# Designing a minibinder for a NERD domain-containing protein from Bacteroidota

Target sequence: MPITESSITLNFPDNNYFRLCDCDGYKAIQNNFAEMDVCWYDQTSDTLYIIELKNWENNTLAEESDPNYTPDEIQKMKAGISNYRIENLLKKSVDTTCMFMSILLGKVNGNKIQQCSPFTISNNTTIKLLSIINWADIDSTYISNINTQYKSKFNSYAKLFDIKTFLVLPKNKATQLFTWIS

Starting binder: SRPATEEEFDQAVKDFAEKYGLKISDFADNVALLRKAWKKQGKLTVKDIRELLNYLDADEINQ

A model of the two together, with the target as the first chain:
Amino acid sequence: MPITESSITLNFPDNNYFRLCDCDGYKAIQNNFAEMDVCWYDQTSDTLYIIELKNWENNTLAEESDPNYTPDEIQKMKAGISNYRIENLLKKSVDTTCMFMSILLGKVNGNKIQQCSPFTISNNTTIKLLSIINWADIDSTYISNINTQYKSKFNSYAKLFDIKTFLVLPKNKATQLFTWIS
Amino acid sequence: SRPATEEEFDQAVKDFAEKYGLKISDFADNVALLRKAWKKQGKLTVKDIRELLNYLDADEINQ
């Protein structure tokens, strides 16, 4: 059954996926974690895809029409929104990766999360992190700039865990790279 | 615009590496991912390939 969220459809060829939000073992400890939306294991390539789906609105602010706000204040507000978006994706990426490390190490709560999964990964499984953004303006460089900042800030974690693919993509680019996204 | 030929794909990869002073080995996994997508989609233009390389390799080109 296809998964549709944020106007993005994931059409996996199998049922080797789960959601942490449905996982009792995760929910028992979730208070301070942020989780990615879907974990799919592609058995044919021994690859774990950890996927976030977001619907972001343009940064146009009502305050731009308010004479009580200076242009500098407006710029700071827009930068704050972008910073929140980047930090949110970073936290979800780090927290979800840590959960899989706990699973691989066989820790008590890692095993409780593993029980929610229809698949098992190994130390040799390739991990790919995808944040896919429904963004209306396909000609804008906004998502490209977010991707650059995200990759810069996640790079040390990626090197530590040998993660070669970690991306923030607008929907139209994600569909170009992966046939199971629409 | 028309889909990229294999020669155009290979040239786009070479041009990207030269522009940013990269060895092909530095981003070989990303090239393989993109080549698989290019073969399967059959519709990716040279512009599409260049833009996707920028997304895939943003961490190599910004430092």

All structures and binding effects described here are computed, not measured.

## K40A

Problem: In the starting design, our first incumbent, K40 of helix 2 packs against target T179. Is the K40A variant predicted to bind more strongly?

Solution: Yes, it is, and it becomes the incumbent. A40 only grazes T179, so the contacts do not explain the gain. Perhaps a long, flexible lysine costs more to hold in place than its packing repays.

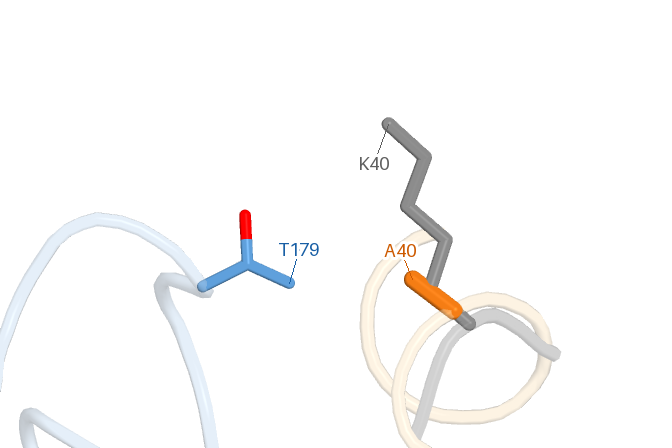
K40A beside target T179, with the old side chain gray, the new one orange and the target blue. The close-ups each come from a single predicted structure, whose polar contacts are dashed; the text follows the consensus of the predictions, so the two can differ.

## A37S + N62T

Problem: Binder A37, in helix 2, rests on target L177, while N62, in a loop, brushes target T148. Does A37S + N62T reduce the predicted hold?

Solution: Yes, the modelled hold is reduced, and the incumbent stays. S37 keeps the packing and adds a hydrogen bond to the L177 backbone, and T62 packs against T148. Serine favors helices less than alanine does, which may offset these gains, but either change could be responsible.

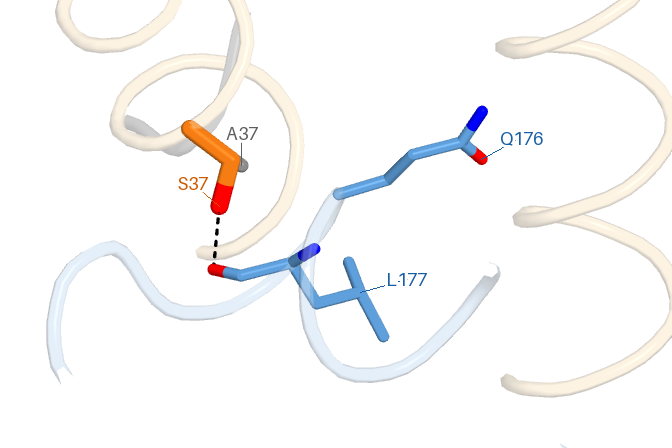
A37S with target Q176 and L177.

## A40T + L56Y

Problem: Binder A40 grazes target T179, and L56, in helix 3, lies against target L167 and L177. Is A40T + L56Y expected to hold on more tightly?

Solution: Seemingly not; the predicted grip loosens greatly, and the variant is dropped. T40 packs against T179, and Y56 still meets both leucines. Binder N30 gains hydrogen bonds to target T165 and the K164 backbone, but binder A58 leaves target T148 and binder D59 loses its salt bridge to target K151. The bulky tyrosine may displace the end of helix 3, although the threonine could also contribute.

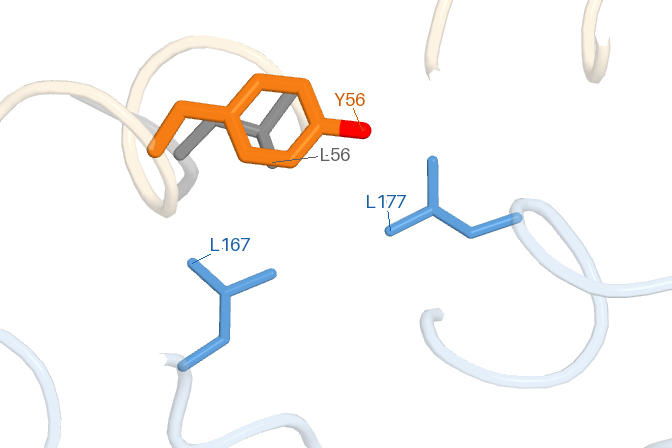
L56Y with target L167 and L177.

## D48Y

Problem: Binder D48, in helix 3, hydrogen-bonds to target Q176. Is binding predicted to be better with D48Y?

Solution: No, it is predicted to be far worse, so D48 stays. Y48 keeps the hydrogen bond and packs against Q176. However, binder L44 loses contact with Q176, and binder E51 loses both its packing and its salt bridge with target K173. The ring probably crowds its neighbors and removes a useful negative charge near that lysine. New contacts elsewhere do not compensate.

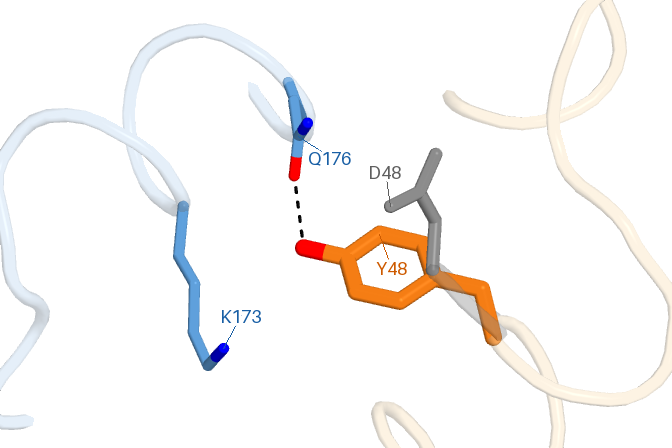
D48Y with target K173 and Q176.

## Q63E

Problem: Q63, the binder's C-terminal residue, makes only glancing contact with target N155. Is the Q63E variant predicted to bind more strongly?

Solution: No, predicted binding is comparable, and the incumbent stays. E63 finds no lasting partner. Binder L33 gains packing against target K128, while binder A58 loses it with target T148. A loose chain end probably contributes little with either side chain.

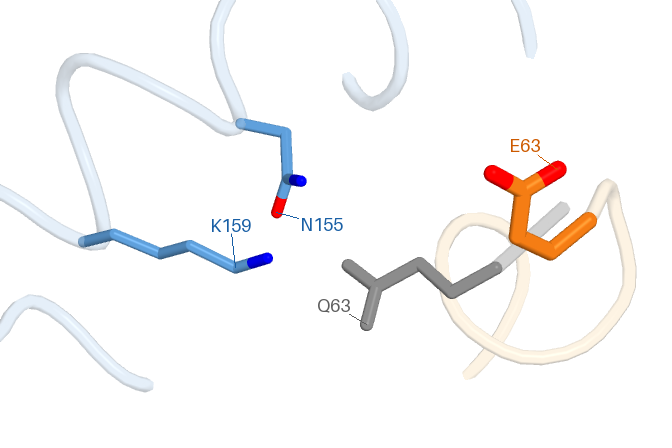
Q63E with target N155 and K159.

## L56V

Problem: Binder L56 sits against the hydrophobic pair of target L167 and L177. Does L56V reduce the predicted hold?

Solution: Yes, the computed hold is reduced, so L56 stays. V56 touches the same pair, and binder L52 gains contact with target Q176. Valine is shorter than leucine and less suited to a helix, so it probably fills the site less well.

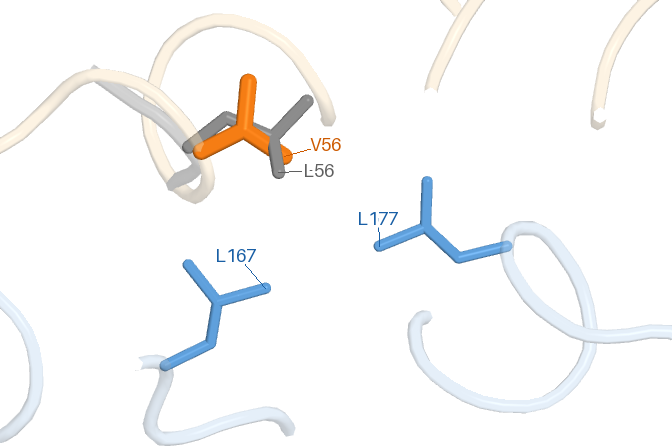
L56V with target L167 and L177.

## Y55D + L56Y

Problem: Binder Y55, in helix 3, packs against target I143, S144, N147, L169, P170 and K173. It hydrogen-bonds to the S144 backbone and, through its own backbone, to N147. Its neighbor L56 meets target L167 and L177. Is Y55D + L56Y expected to hold on more tightly?

Solution: Seemingly not; the predicted grip loosens drastically, and the variant is discarded. No reliable bound arrangement emerges, so new contacts cannot be assigned. A small, charged aspartate is probably a poor substitute for a ring on this partly hydrophobic surface, but L56Y may share the blame.

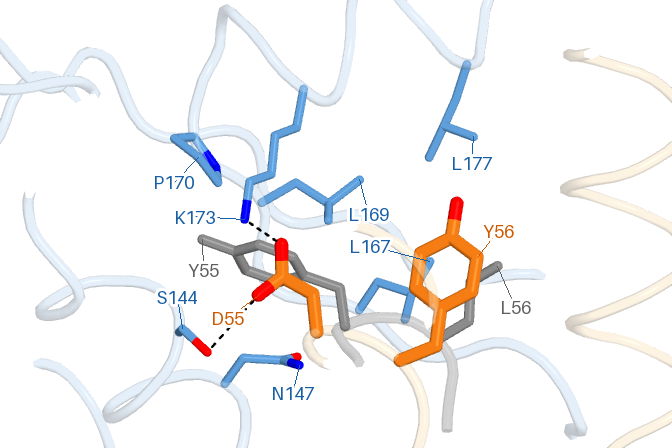
Y55D + L56Y with target S144, N147, L167, L169, P170, K173 and L177.

## Y55F + L56F

Problem: Binder Y55 reaches from target S144 to K173, while L56 covers target L167 and L177. Is binding predicted to be better with Y55F + L56F?

Solution: No, it is predicted to be worse, and the incumbent stays. F55 retains most of the packing and the bond to target N147, but loses the K173 contact and, lacking a hydroxyl, the bond to S144. F56 meets both leucines, and its backbone hydrogen-bonds to target K151. The missing hydroxyl or the extra bulk at 56 could account for the decline.

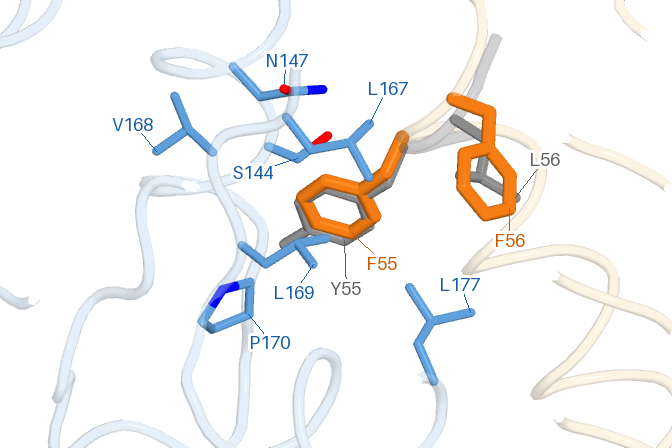
Y55F + L56F with target S144, N147, L167, V168, L169, P170 and L177.

## L33A

Problem: Binder L33, in helix 2, packs against target F178. Is the L33A variant predicted to bind more strongly?

Solution: No, it is predicted to bind much more weakly, so L33 stays. A33 has no lasting contact with the target. Binder Y55 shifts its hydrogen bond from the backbone of target S144 to that of S140, while binder D48 gains a salt bridge to target K173. Alanine may be too short to brace helix 2 against the target, letting the whole binder shift.

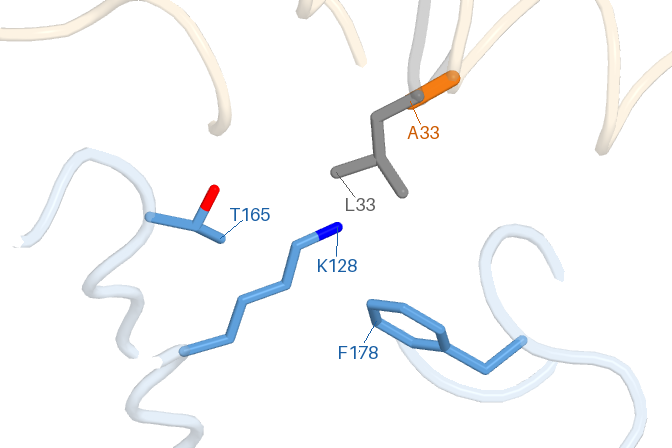
L33A with target K128, T165 and F178.

## L34D + Y55M

Problem: Binder L34, in helix 2, just reaches target L177, and Y55 fills the site around target S144, N147 and P170. Does L34D + Y55M reduce the predicted hold?

Solution: Yes, the modelled hold falls sharply, and the variant is dropped. Its placement on the target is too uncertain to read contacts from. Methionine lacks tyrosine's flat ring and hydroxyl, and aspartate at 34 may disturb the binder's own hydrophobic packing. The two effects cannot be separated.

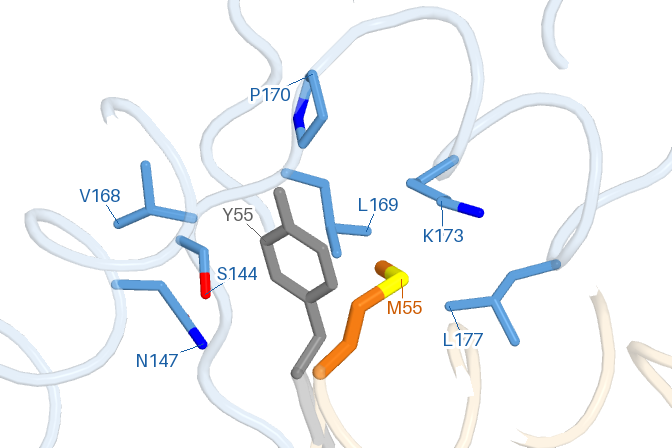
Y55M, overlaid on the incumbent's pose, with target S144, N147, V168, L169, P170, K173 and L177.

## D26E + D57N

Problem: Neither binder D26, in helix 2, nor D57, in helix 3, keeps contact with the target. Is D26E + D57N expected to hold on more tightly?

Solution: Seemingly yes; the predicted grip tightens, and this variant, which retains K40A, becomes the incumbent. E26 and N57 also stay clear of the target, but binder D48 gains a salt bridge to target K173 and packing against Q176. The benefit is probably indirect: glutamate suits a helix better than aspartate, and asparagine removes a negative charge from an acidic stretch. Neither change can be credited alone.

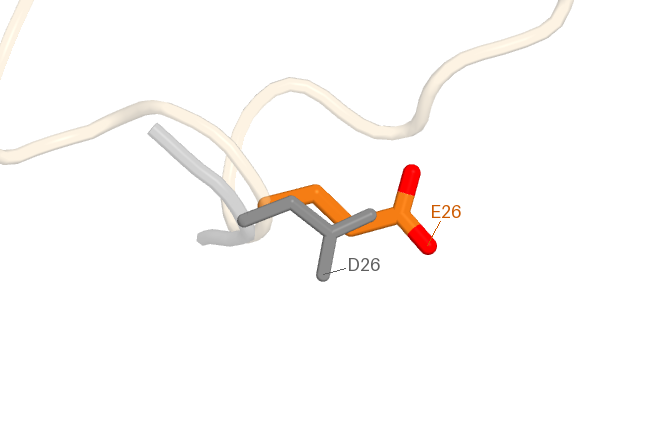
D26E, with no target residue near enough to be drawn.

## D29E

Problem: Binder D29, in helix 2, lightly touches target K164. Is binding predicted to be better with D29E?

Solution: No, it is predicted to be far worse, so D29 stays. The longer E29 packs against K164, but binder D48 loses its salt bridge to target K173 and its packing against Q176, and binder E51 no longer packs against K173. Closer contact at one edge may tilt the binder away from more valuable partners.

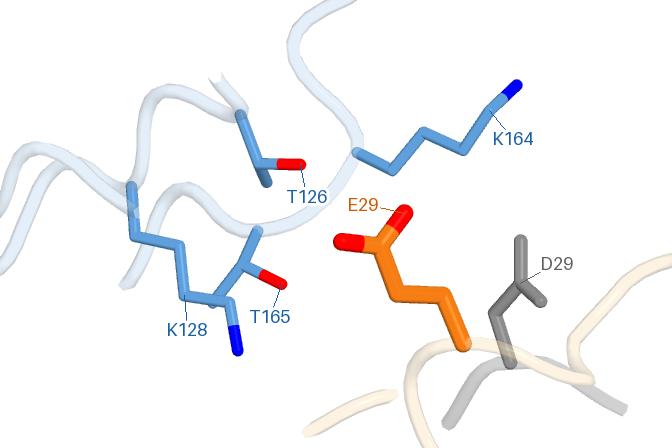
D29E with target T126, K128, K164 and T165.

## Q41K + R50Q

Problem: Binder Q41, in helix 2, hydrogen-bonds to the backbones of target T175 and Q176 and packs against Q176. Binder R50, in helix 3, has no regular target partner. Is the Q41K + R50Q variant predicted to bind more strongly?

Solution: No, it is predicted to bind more weakly, and the incumbent stays. K41 keeps only the T175 bond, and Q50 remains out of contact. Binder D48 loses its links to target K173 and Q176, despite added packing elsewhere. Lysine may fit this polar cluster less well than an amide, though R50Q could also matter.

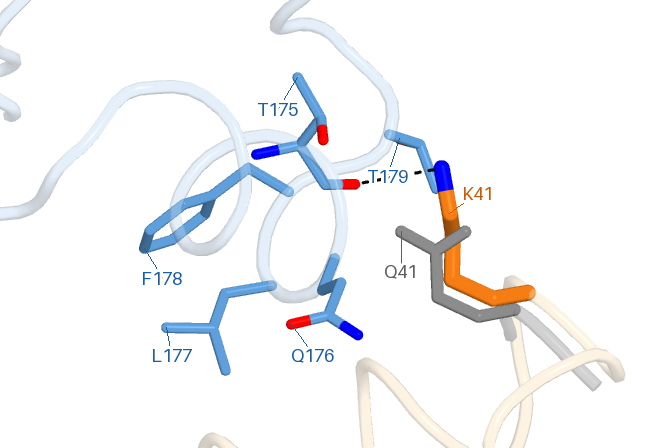
Q41K with target T175, Q176, L177, F178 and T179.

## L33Q + Q41N

Problem: In this incumbent, binder L33 skims target K128, T165 and L177, while Q41 bonds to the backbones of target T175 and Q176. Does L33Q + Q41N reduce the predicted hold?

Solution: No, the computed hold is about the same, and the incumbent stays. Q33 hydrogen-bonds to K128 and T165, whereas the shorter N41 hardly reaches T175 and Q176. A gain at one site may cancel a loss at the other. Taken with L33A, this suggests that position 33 needs reach more than hydrophobicity.

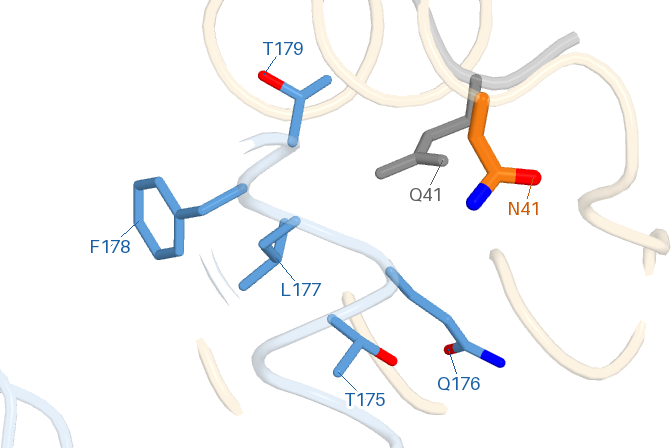
Q41N with target T175, Q176, L177, F178 and T179.

## D48F + L52H

Problem: Binder D48 forms a salt bridge with target K173 and both hydrogen-bonds to and packs against Q176. Binder L52, a turn along helix 3, rests on target K173 and L177. Is D48F + L52H expected to hold on more tightly?

Solution: Seemingly not; the predicted grip is far looser, and the variant is discarded. No dependable binding position is found. Phenylalanine can form neither of aspartate's polar bonds, and histidine brings polarity to a hydrophobic contact. The result agrees with D48Y, although L52H may add its own penalty.

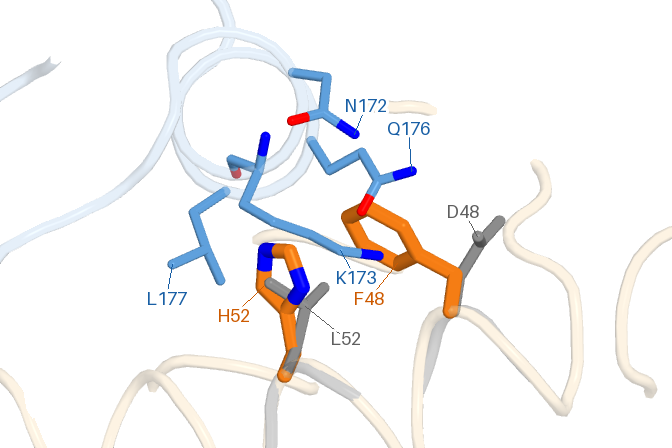
D48F + L52H, overlaid on the incumbent's pose, with target N172, K173, Q176 and L177.

## Q41L + Y55H

Problem: Binder Q41 bonds to the target backbone at T175 and Q176, and Y55 bonds to it at S144 amid broad packing. Is binding predicted to be better with Q41L + Y55H?

Solution: No, it is predicted to be far worse, and the incumbent stays. The modelled complex is too uncertain to assign contacts. Leucine's side chain cannot hydrogen-bond, and histidine is shorter and more polar than tyrosine, so either anchor, or both, may be compromised.

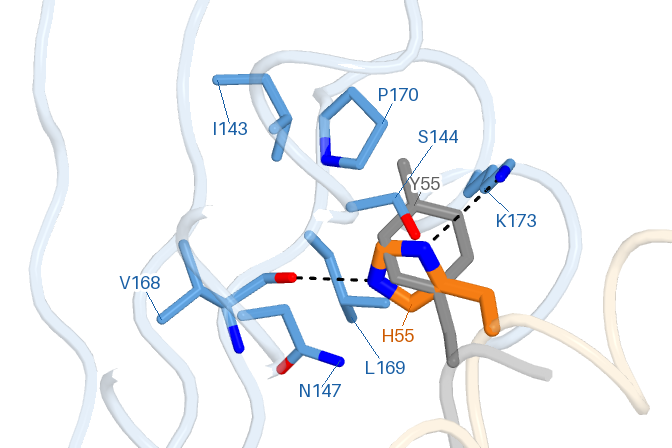
Y55H with target I143, S144, N147, V168, L169, P170 and K173.

## The resulting design

The best design carries K40A + D26E + D57N. It is predicted to bind better than the starting design, with a confidently modelled interface.

Final sequence: SRPATEEEFDQAVKDFAEKYGLKISEFADNVALLRKAWKAQGKLTVKDIRELLNYLNADEINQ

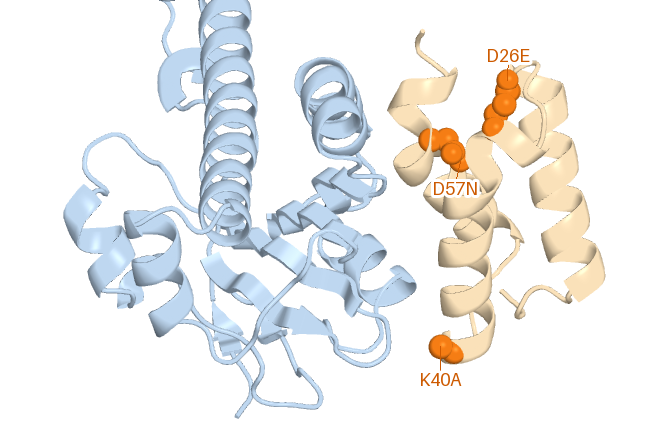
The final complex, with the target pale blue, the binder pale orange and the side chains that differ from the start as orange spheres.

## What this target wants

The predictions favor an interface carried mainly by binder helix 3. Tyrosine at 55 supplies a ring for the surface around target I143, L169 and P170, and a hydroxyl for the S144 backbone. Every variant replacing it fares worse, though each carries a second change. Leucines at 52 and 56 cover target L177 and, between them, K173 and L167. Acidic residues at binder 48 and 51 pair with target K173, and binder D59 pairs with target K151.

On helix 2, the predictions favor alanine at 40 and support keeping A37 against target L177 and Q41 against the T175 and Q176 backbones. Position 33 appears to need a side chain as long as leucine or glutamine.

The changes to avoid are aromatic rings at 48, alanine at 33, glutamate at 29, and valine or probably a ring at 56. An added contact often accompanies weaker predicted binding, so each change is best judged by its effect on the whole interface, especially around target K173 and Q176.